Reshaping an antibody against an anti-sigma factor antagonist

An isoleucine on one of the target's helices, with antibody tyrosines resting against it, is the landmark of this site. The target is an anti-sigma factor antagonist from Desulfobacterales, possibly a single domain of it, and the binder is an antibody Fv. Nothing here is measured in a lab: every structure and every outcome is a computed prediction.

Target sequence: MELSKKDVDGTVVVSVRGKLDTVAASEFEKYIVEQVDKSENSLIVNMSELIYIASAGLRAVLAATKKLREKQKDILLVGLQKTVKDVFKIAGFLSFCKVFDTEESALEQI

Starting antibody: VH: DVQLQESGPGLVKPSQSLSLTCSVTGYPMGDDDYWSWIRQFPGNKLEWMGYILFDDITVFNPSLKSRFSITRDTSKNQFFLKLNSVTTEDTATYYCTRGRLYLPYFDFWGQGTSVTVSS VL: DIQLTQTTSSLSASLGDRVTISCRASQDVEDKLNWYQQKPDGTVKLLIYYASNLHSGVPSRFTASGSGRDYSLAISNLEQEDIATYFCQQNDELPATFGGGTKLEIK

This is the structural model for those sequences.
Amino acid sequence: MELSKKDVDGTVVVSVRGKLDTVAASEFEKYIVEQVDKSENSLIVNMSELIYIASAGLRAVLAATKKLREKQKDILLVGLQKTVKDVFKIAGFLSFCKVFDTEESALEQI
Amino acid sequence: DVQLQESGPGLVKPSQSLSLTCSVTGYPMGDDDYWSWIRQFPGNKLEWMGYILFDDITVFNPSLKSRFSITRDTSKNQFFLKLNSVTTEDTATYYCTRGRLYLPYFDFWGQGTSVTVSS
Amino acid sequence: DIQLTQTTSSLSASLGDRVTISCRASQDVEDKLNWYQQKPDGTVKLLIYYASNLHSGVPSRFTASGSGRDYSLAISNLEQEDIATYFCQQNDELPATFGGGTKLEIK
């Protein structure tokens, strides 16, 4: 699993690549929660190169979502591949996660 | 081998609550599973009622969300159905099932338990 | 909600026959269509998942195909144990939904 971040006009965009398995999930959670704690804005997570997500990865997204909602902000997910999107659907996460095809479209909603 | 078995009353009076237990054996309930209730009405119609997954996240059929709840006790390897304010239209055979987060199907089913709602 | 239609509610066939059961979805379900067998005693088993994949332990005389909105289950060399009701089910969109079932009888 590989993580990177960039700042786009005050909004942090985190990119996650590879497999977000149980082992990787704690690193991922720490990484995105740190960005939520430091930022006044919503968080964009680009998942376009994410091919696998375990329940621990979904739990990390949920934790970040709860912290963002305390600030009346959202988590915005970009580029979910079909198999990963299906996991989000089954878990019921698409009812509270905002999903976009591109970073550009996600940035327009901030 | 995963085995599921439903248990509970076979007869419930209208306006009361229906409570069912699903006991899971041969497999510890995991974080990558979802555990469902599915009912079959007289006339064969199957209805997915909802499921429970990790951290007690629940997903419900919108037709039932105000009356229906699912809970679990992973220490007992069990999950539960509660359906409030039942009517005769809730008469059905109730099945508990397992699914996996990666796979869009219900791979193990209990035997089913018949529930009649009648005065 | 996605509606699944099994237009044939019952079939009658002879031992050794081949039968085909159809299922039509109200929209494209992206191959997330499954088939279940319900025996007369009420027991339910998964037969086919993701349109065409045979579940572990299911005899190879069961096959399935389809895409988009149109799916089918075929049973070759019918045996007495194949007397059952067959249901299609989709899990592309919540709520998960089932077809009305097709009851297979041996004459």

Antibody residues are marked HC (heavy chain) or LC (light chain) and numbered sequentially along each chain; unmarked residues belong to the target. At the start, HC Tyr34 and HC Tyr51 meet that isoleucine, Ile90. HC Phe54 lies against Leu58 and Phe93, HC Tyr102 reaches the loop around Tyr52, and acidic side chains pair with Arg59 and Lys89.

1. Problem: In what direction, if any, would HC D32S/L53I move predicted binding? Solution: Downward. HC Asp32 hydrogen-bonds to the side chain and backbone of Ser55, whereas serine keeps only the side-chain bond. Isoleucine at HC 53 touches Ala91 as leucine does, but HC Tyr102 loses Tyr52. The shorter serine may be responsible, though the paired substitutions cannot be separated.

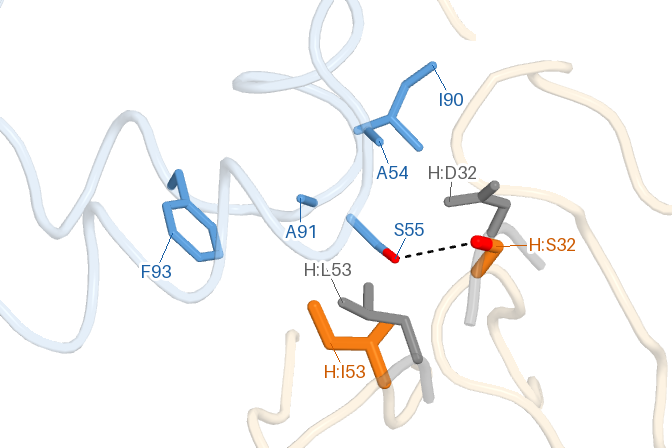
HC D32S/L53I near Ser55 and Ala91, with old side chains in gray, new ones in orange and target residues in blue. The close-ups each come from a single predicted structure, whose polar contacts are dashed; the text follows the consensus of the predictions, so the two can differ.

2. Problem: Compare the LC E30V variant with the running best: which is predicted to bind more tightly? Solution: Neither; they look about equivalent. The glutamate only grazes Lys82, while valine rests against it. Meanwhile HC Asp32 loses its bond to the Ser55 backbone and HC Tyr102 its packing with Ile53, so gain and loss may cancel. The starting antibody stays.

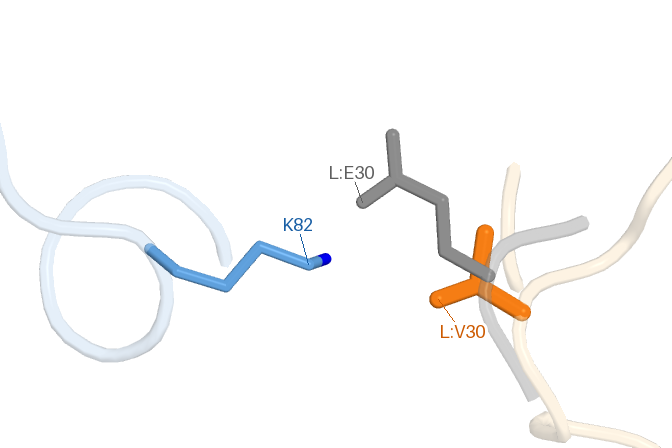
LC E30V beside Lys82.

3. Problem: Would swapping the running best for the LC K32R variant improve predicted binding? Solution: Yes, an improvement, and it becomes the running best. The lysine forms a salt bridge with Asp86 but sits near the like-charged Lys89. Arginine keeps the bridge and lies along Lys82 instead. That neighbor is also positive, so the benefit may come from added packing more than from relieved repulsion.

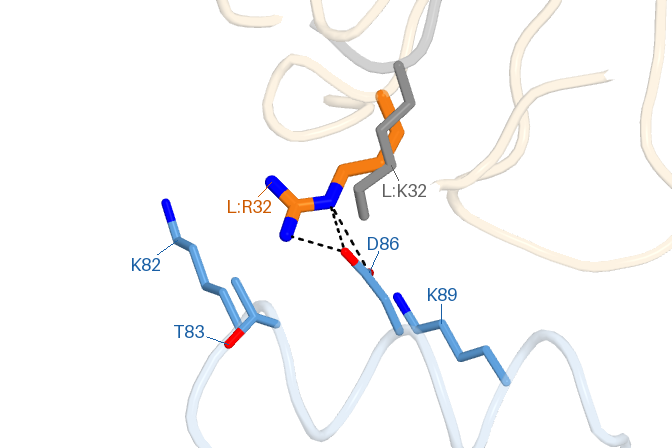
LC K32R among Lys82, Asp86 and Lys89.

4. Problem: Would HC Y34H/L101Y strengthen the antibody's grip? Solution: No, it greatly weakens the modelled grip. HC Tyr34 leans on Ile90, which histidine scarcely reaches. At HC 101, leucine's contact with Ile90 gives way to a tyrosine that bonds to the backbone of Ile53 and Ser55 and touches Leu58 and Val87. Both positions loosen around Ile90, which plausibly outweighs the new contacts.

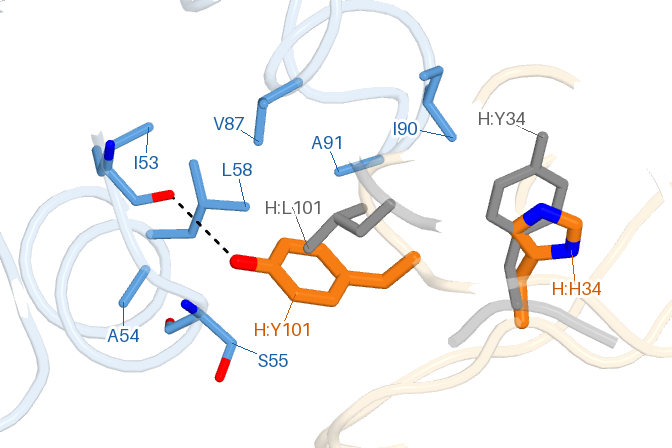
HC Y34H/L101Y with Ile53, Ser55, Val87 and Ile90.

5. Problem: Which way, if at all, would HC L53E/D55R move binding? Solution: Steeply downward, by prediction. In the running best, HC Leu53 covers Ala91 and HC Asp55 pairs with Arg59. The variant cannot be placed reliably on the target, so its contacts are unknown. A charge beside nonpolar Ala91 and an arginine facing Arg59 are both plausible liabilities.

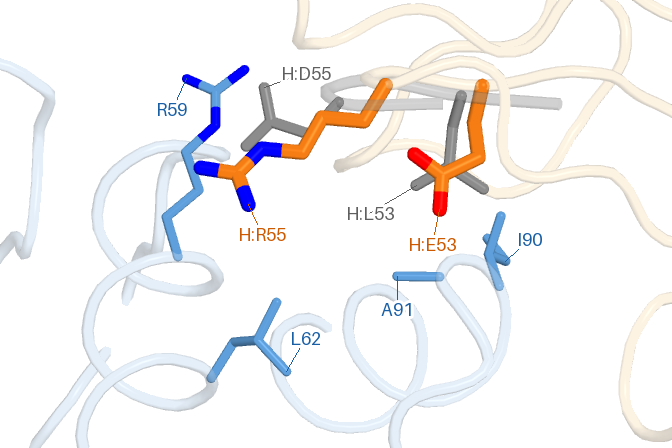
HC L53E/D55R with Arg59, Leu62 and Ala91.

6. Problem: Set the HC Y51M/LC D92Q variant beside the running best: which is expected to bind more tightly? Solution: The running best. Methionine still touches Ile90 but lacks the hydroxyl with which HC Tyr51 bonds to that residue's backbone. Glutamine at LC 92 keeps a backbone hydrogen bond to Lys89 while giving up aspartate's salt bridge. Either polar loss could account for the drop.

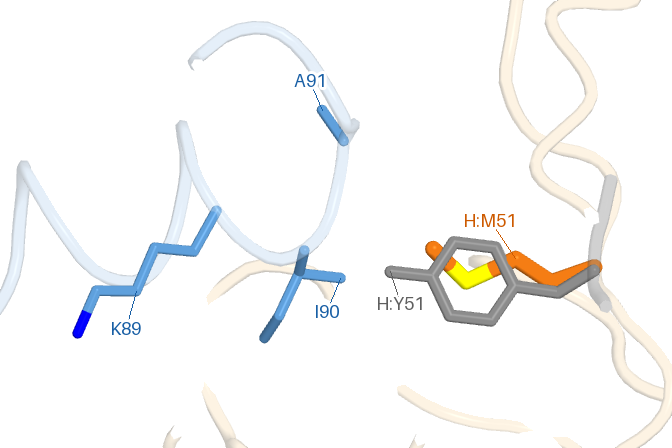
HC Y51M near Lys89, Ile90 and Ala91.

7. Problem: Would trading the running best for the HC L101Y/LC D92E variant improve binding? Solution: No, a predicted setback. Tyrosine at HC 101 again exchanges Ile90 for backbone bonds along Ile53 to Ser55. Glutamate at LC 92 keeps the bridge to Lys89 and adds Lys82, though it approaches the negative Asp86. The contacts look richer overall and do not clearly explain the loss.

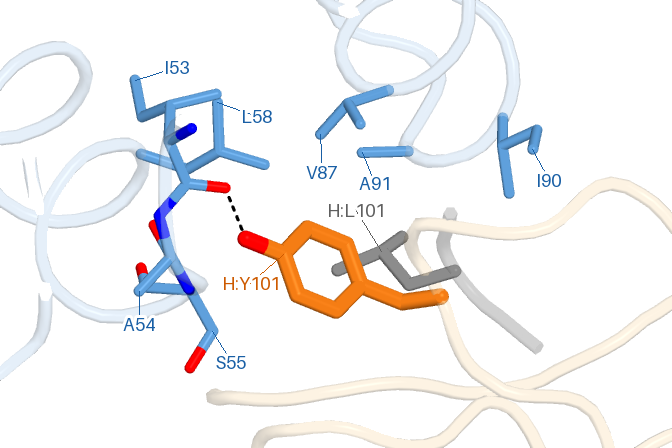
HC L101Y with Ile53, Ala54, Ser55 and Ile90.

8. Problem: Would HC Y102F/L103G tighten the antibody's hold? Solution: Yes, it strengthens predicted binding, and both substitutions are carried forward. Without its hydroxyl, the HC 102 ring loses the hydrogen bond to Tyr52, but it stays against Tyr52 and Val87 and adds Ile51 and Thr83. HC Leu103 only brushes Ile90, and glycine makes no lasting contact. Elsewhere HC Tyr105 meets Ile90 and LC Asp31 pairs with Lys82. A less polar ring may suit this largely nonpolar patch, or glycine may let the loop settle.

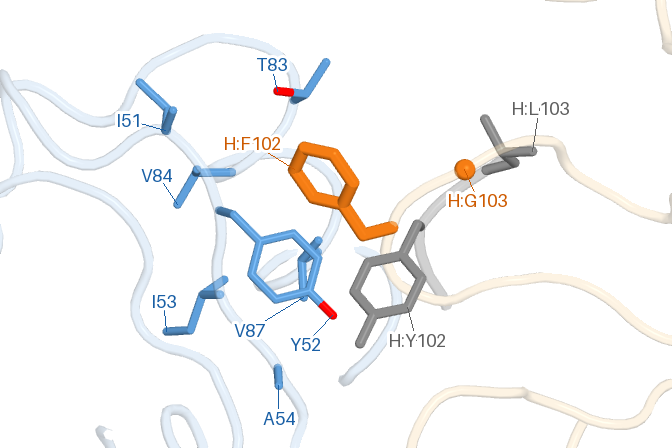
HC Y102F/L103G with Ile51, Tyr52, Thr83 and Val87.

9. Problem: In what direction, if any, would HC Y105R/LC R32T shift computed binding? Solution: Upward, making this variant the running best. Arginine at HC 105 retains the tyrosine's contact with Ile90. Threonine at LC 32 gives up the Asp86 salt bridge, hydrogen-bonds to Lys82 and removes a positive charge near Lys82 and Lys89. Lys82 now pairs with LC Glu30 and LC Asp92 in place of LC Asp31. Better charge balance is a plausible cause, but neither substitution is tested alone.

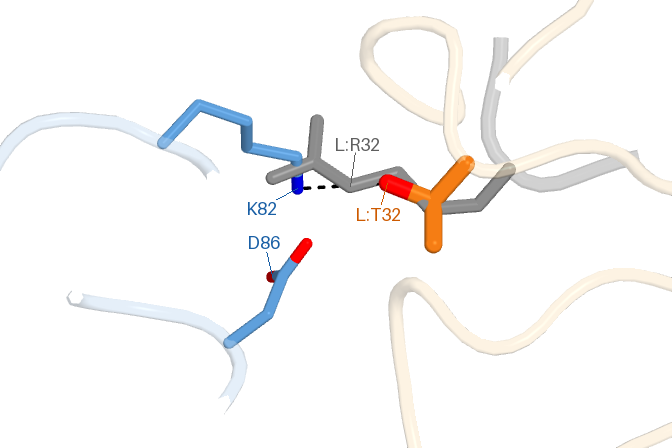
LC R32T beside Lys82 and Asp86.

10. Problem: Compare the HC D55T/F102M variant with the running best: which has the tighter predicted binding? Solution: The running best, by a wide margin. Threonine at HC 55 forfeits the salt bridge to Arg59. Methionine at HC 102 keeps most of the ring's neighbors, trading Ile51 for Ile53, while HC Phe54 loses Phe93 and HC Leu101 loses Ile90. The missing charge, the missing ring or both may matter.

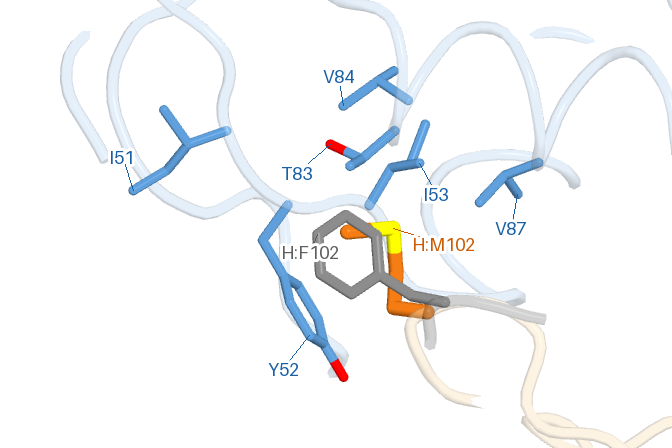
HC F102M among Ile51, Tyr52, Ile53 and Val87.

11. Problem: Would replacing the running best with the HC Y34S/LC D92L variant improve binding? Solution: No, a large predicted setback. Serine at HC 34 leaves Ile90, and leucine at LC 92 hardly reaches Lys89, where aspartate bridges to both Lys82 and Lys89. The antibody also shifts on the target, as might follow from removing a nonpolar anchor and a charged one together.

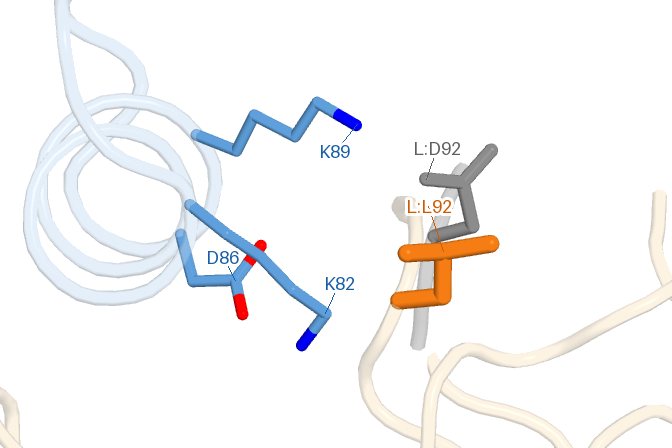
LC D92L with Lys82, Asp86 and Lys89.

12. Problem: Would HC L53G strengthen how the antibody grips the target? Solution: No, the predicted grip is far weaker. Leucine sits against Ala91, whereas glycine holds no stable contact. HC Leu101 picks up Ala91 but loses Ser55, and HC Arg105 leaves Ile90. This lone substitution suggests that the leucine's bulk supports packing beyond its own small contact.

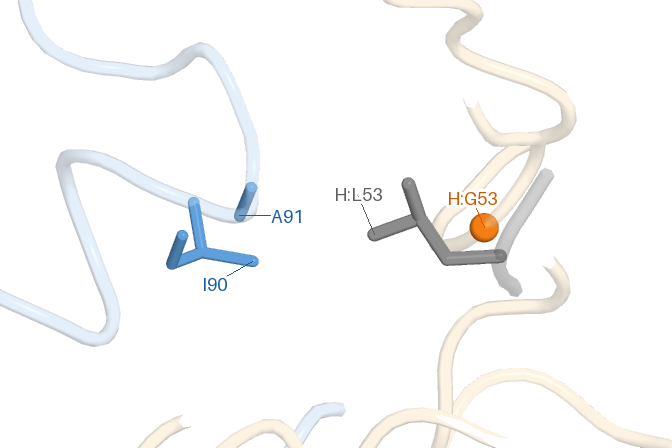
HC L53G near Ile90 and Ala91.

13. Problem: Which way, if at all, would HC F54L move modelled binding? Solution: Sharply downward. Phenylalanine spans Ser55, Leu58, Arg59 and Phe93, while leucine reaches only Ser55 and Leu58. Being hydrophobic is apparently not enough here, and the surface seems to need the breadth of a flat ring.

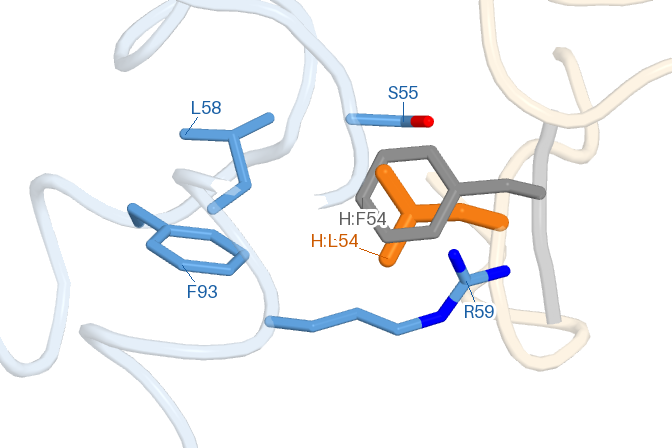
HC F54L among Ser55, Leu58, Arg59 and Phe93.

14. Problem: Between the HC D32Q variant and the running best, which is predicted to bind more tightly? Solution: The running best. Glutamine preserves aspartate's hydrogen bonds to Ser55 and even adds packing against Ala54, so the contacts do not explain the result. Perhaps a negative charge suits the start of the helix at Ser55, which would also fit the earlier serine variant.

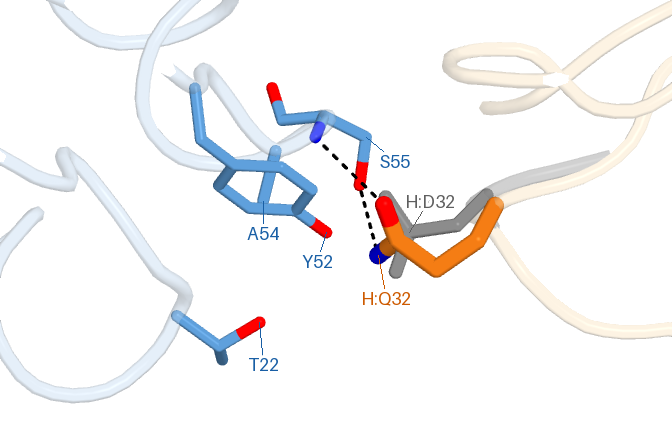
HC D32Q with Thr22, Tyr52, Ala54 and Ser55.

15. Problem: Would swapping the running best for the HC R100N variant improve binding? Solution: No, a major setback in the prediction. Both arginine and asparagine merely skim Ile90, so direct contact offers no explanation. However, HC Asp31 and HC Leu101 lose contacts with Ser55, and HC Phe102 loses Ile51. The arginine may help hold the binding loops in shape.

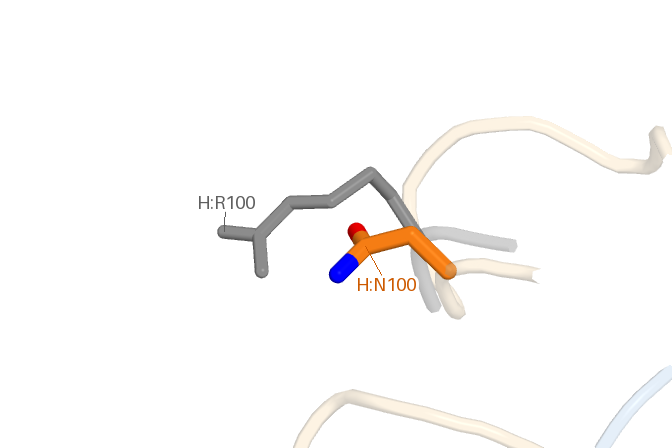
HC R100N, with no target residue near enough to be drawn.

The overall best is the variant from Problem 9, which differs from the start by HC Y102F/L103G/Y105R and LC K32T. It is predicted to bind far better than the starting antibody, and its interface is modelled with confidence.

Final antibody: VH: DVQLQESGPGLVKPSQSLSLTCSVTGYPMGDDDYWSWIRQFPGNKLEWMGYILFDDITVFNPSLKSRFSITRDTSKNQFFLKLNSVTTEDTATYYCTRGRLFGPRFDFWGQGTSVTVSS VL: DIQLTQTTSSLSASLGDRVTISCRASQDVEDTLNWYQQKPDGTVKLLIYYASNLHSGVPSRFTASGSGRDYSLAISNLEQEDIATYFCQQNDELPATFGGGTKLEIK

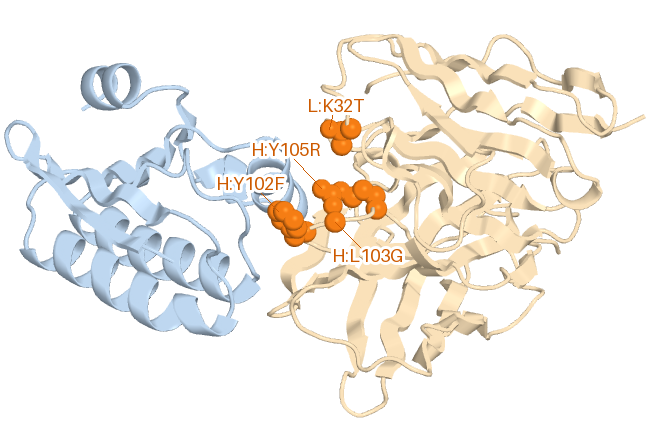
The whole final complex, with the target in pale blue, the antibody in pale orange and side chains that differ from the start as orange spheres.

What, then, does this target want? At the center, the predictions favor large side chains around Ile90 and Ala91: tyrosines at HC 34 and HC 51, and leucines at HC 53 and HC 101. They also favor aromatic rings at HC 54, against Leu58 and Phe93, and at HC 102, against Tyr52 and Val87. The evidence is cleanest for HC 53 and HC 54, since the others change only in pairs.

Around that center, the predictions favor aspartate at HC 32 for Ser55, at HC 55 for Arg59 and at LC 92 for Lys82 and Lys89, with a small, neutral, polar residue at LC 32. They argue against shrinking the central side chains, removing those acids, or discarding HC Arg100 because it seems idle. Extra contacts alone, like those of tyrosine at HC 101 or glutamine at HC 32, do not ensure tighter predicted binding.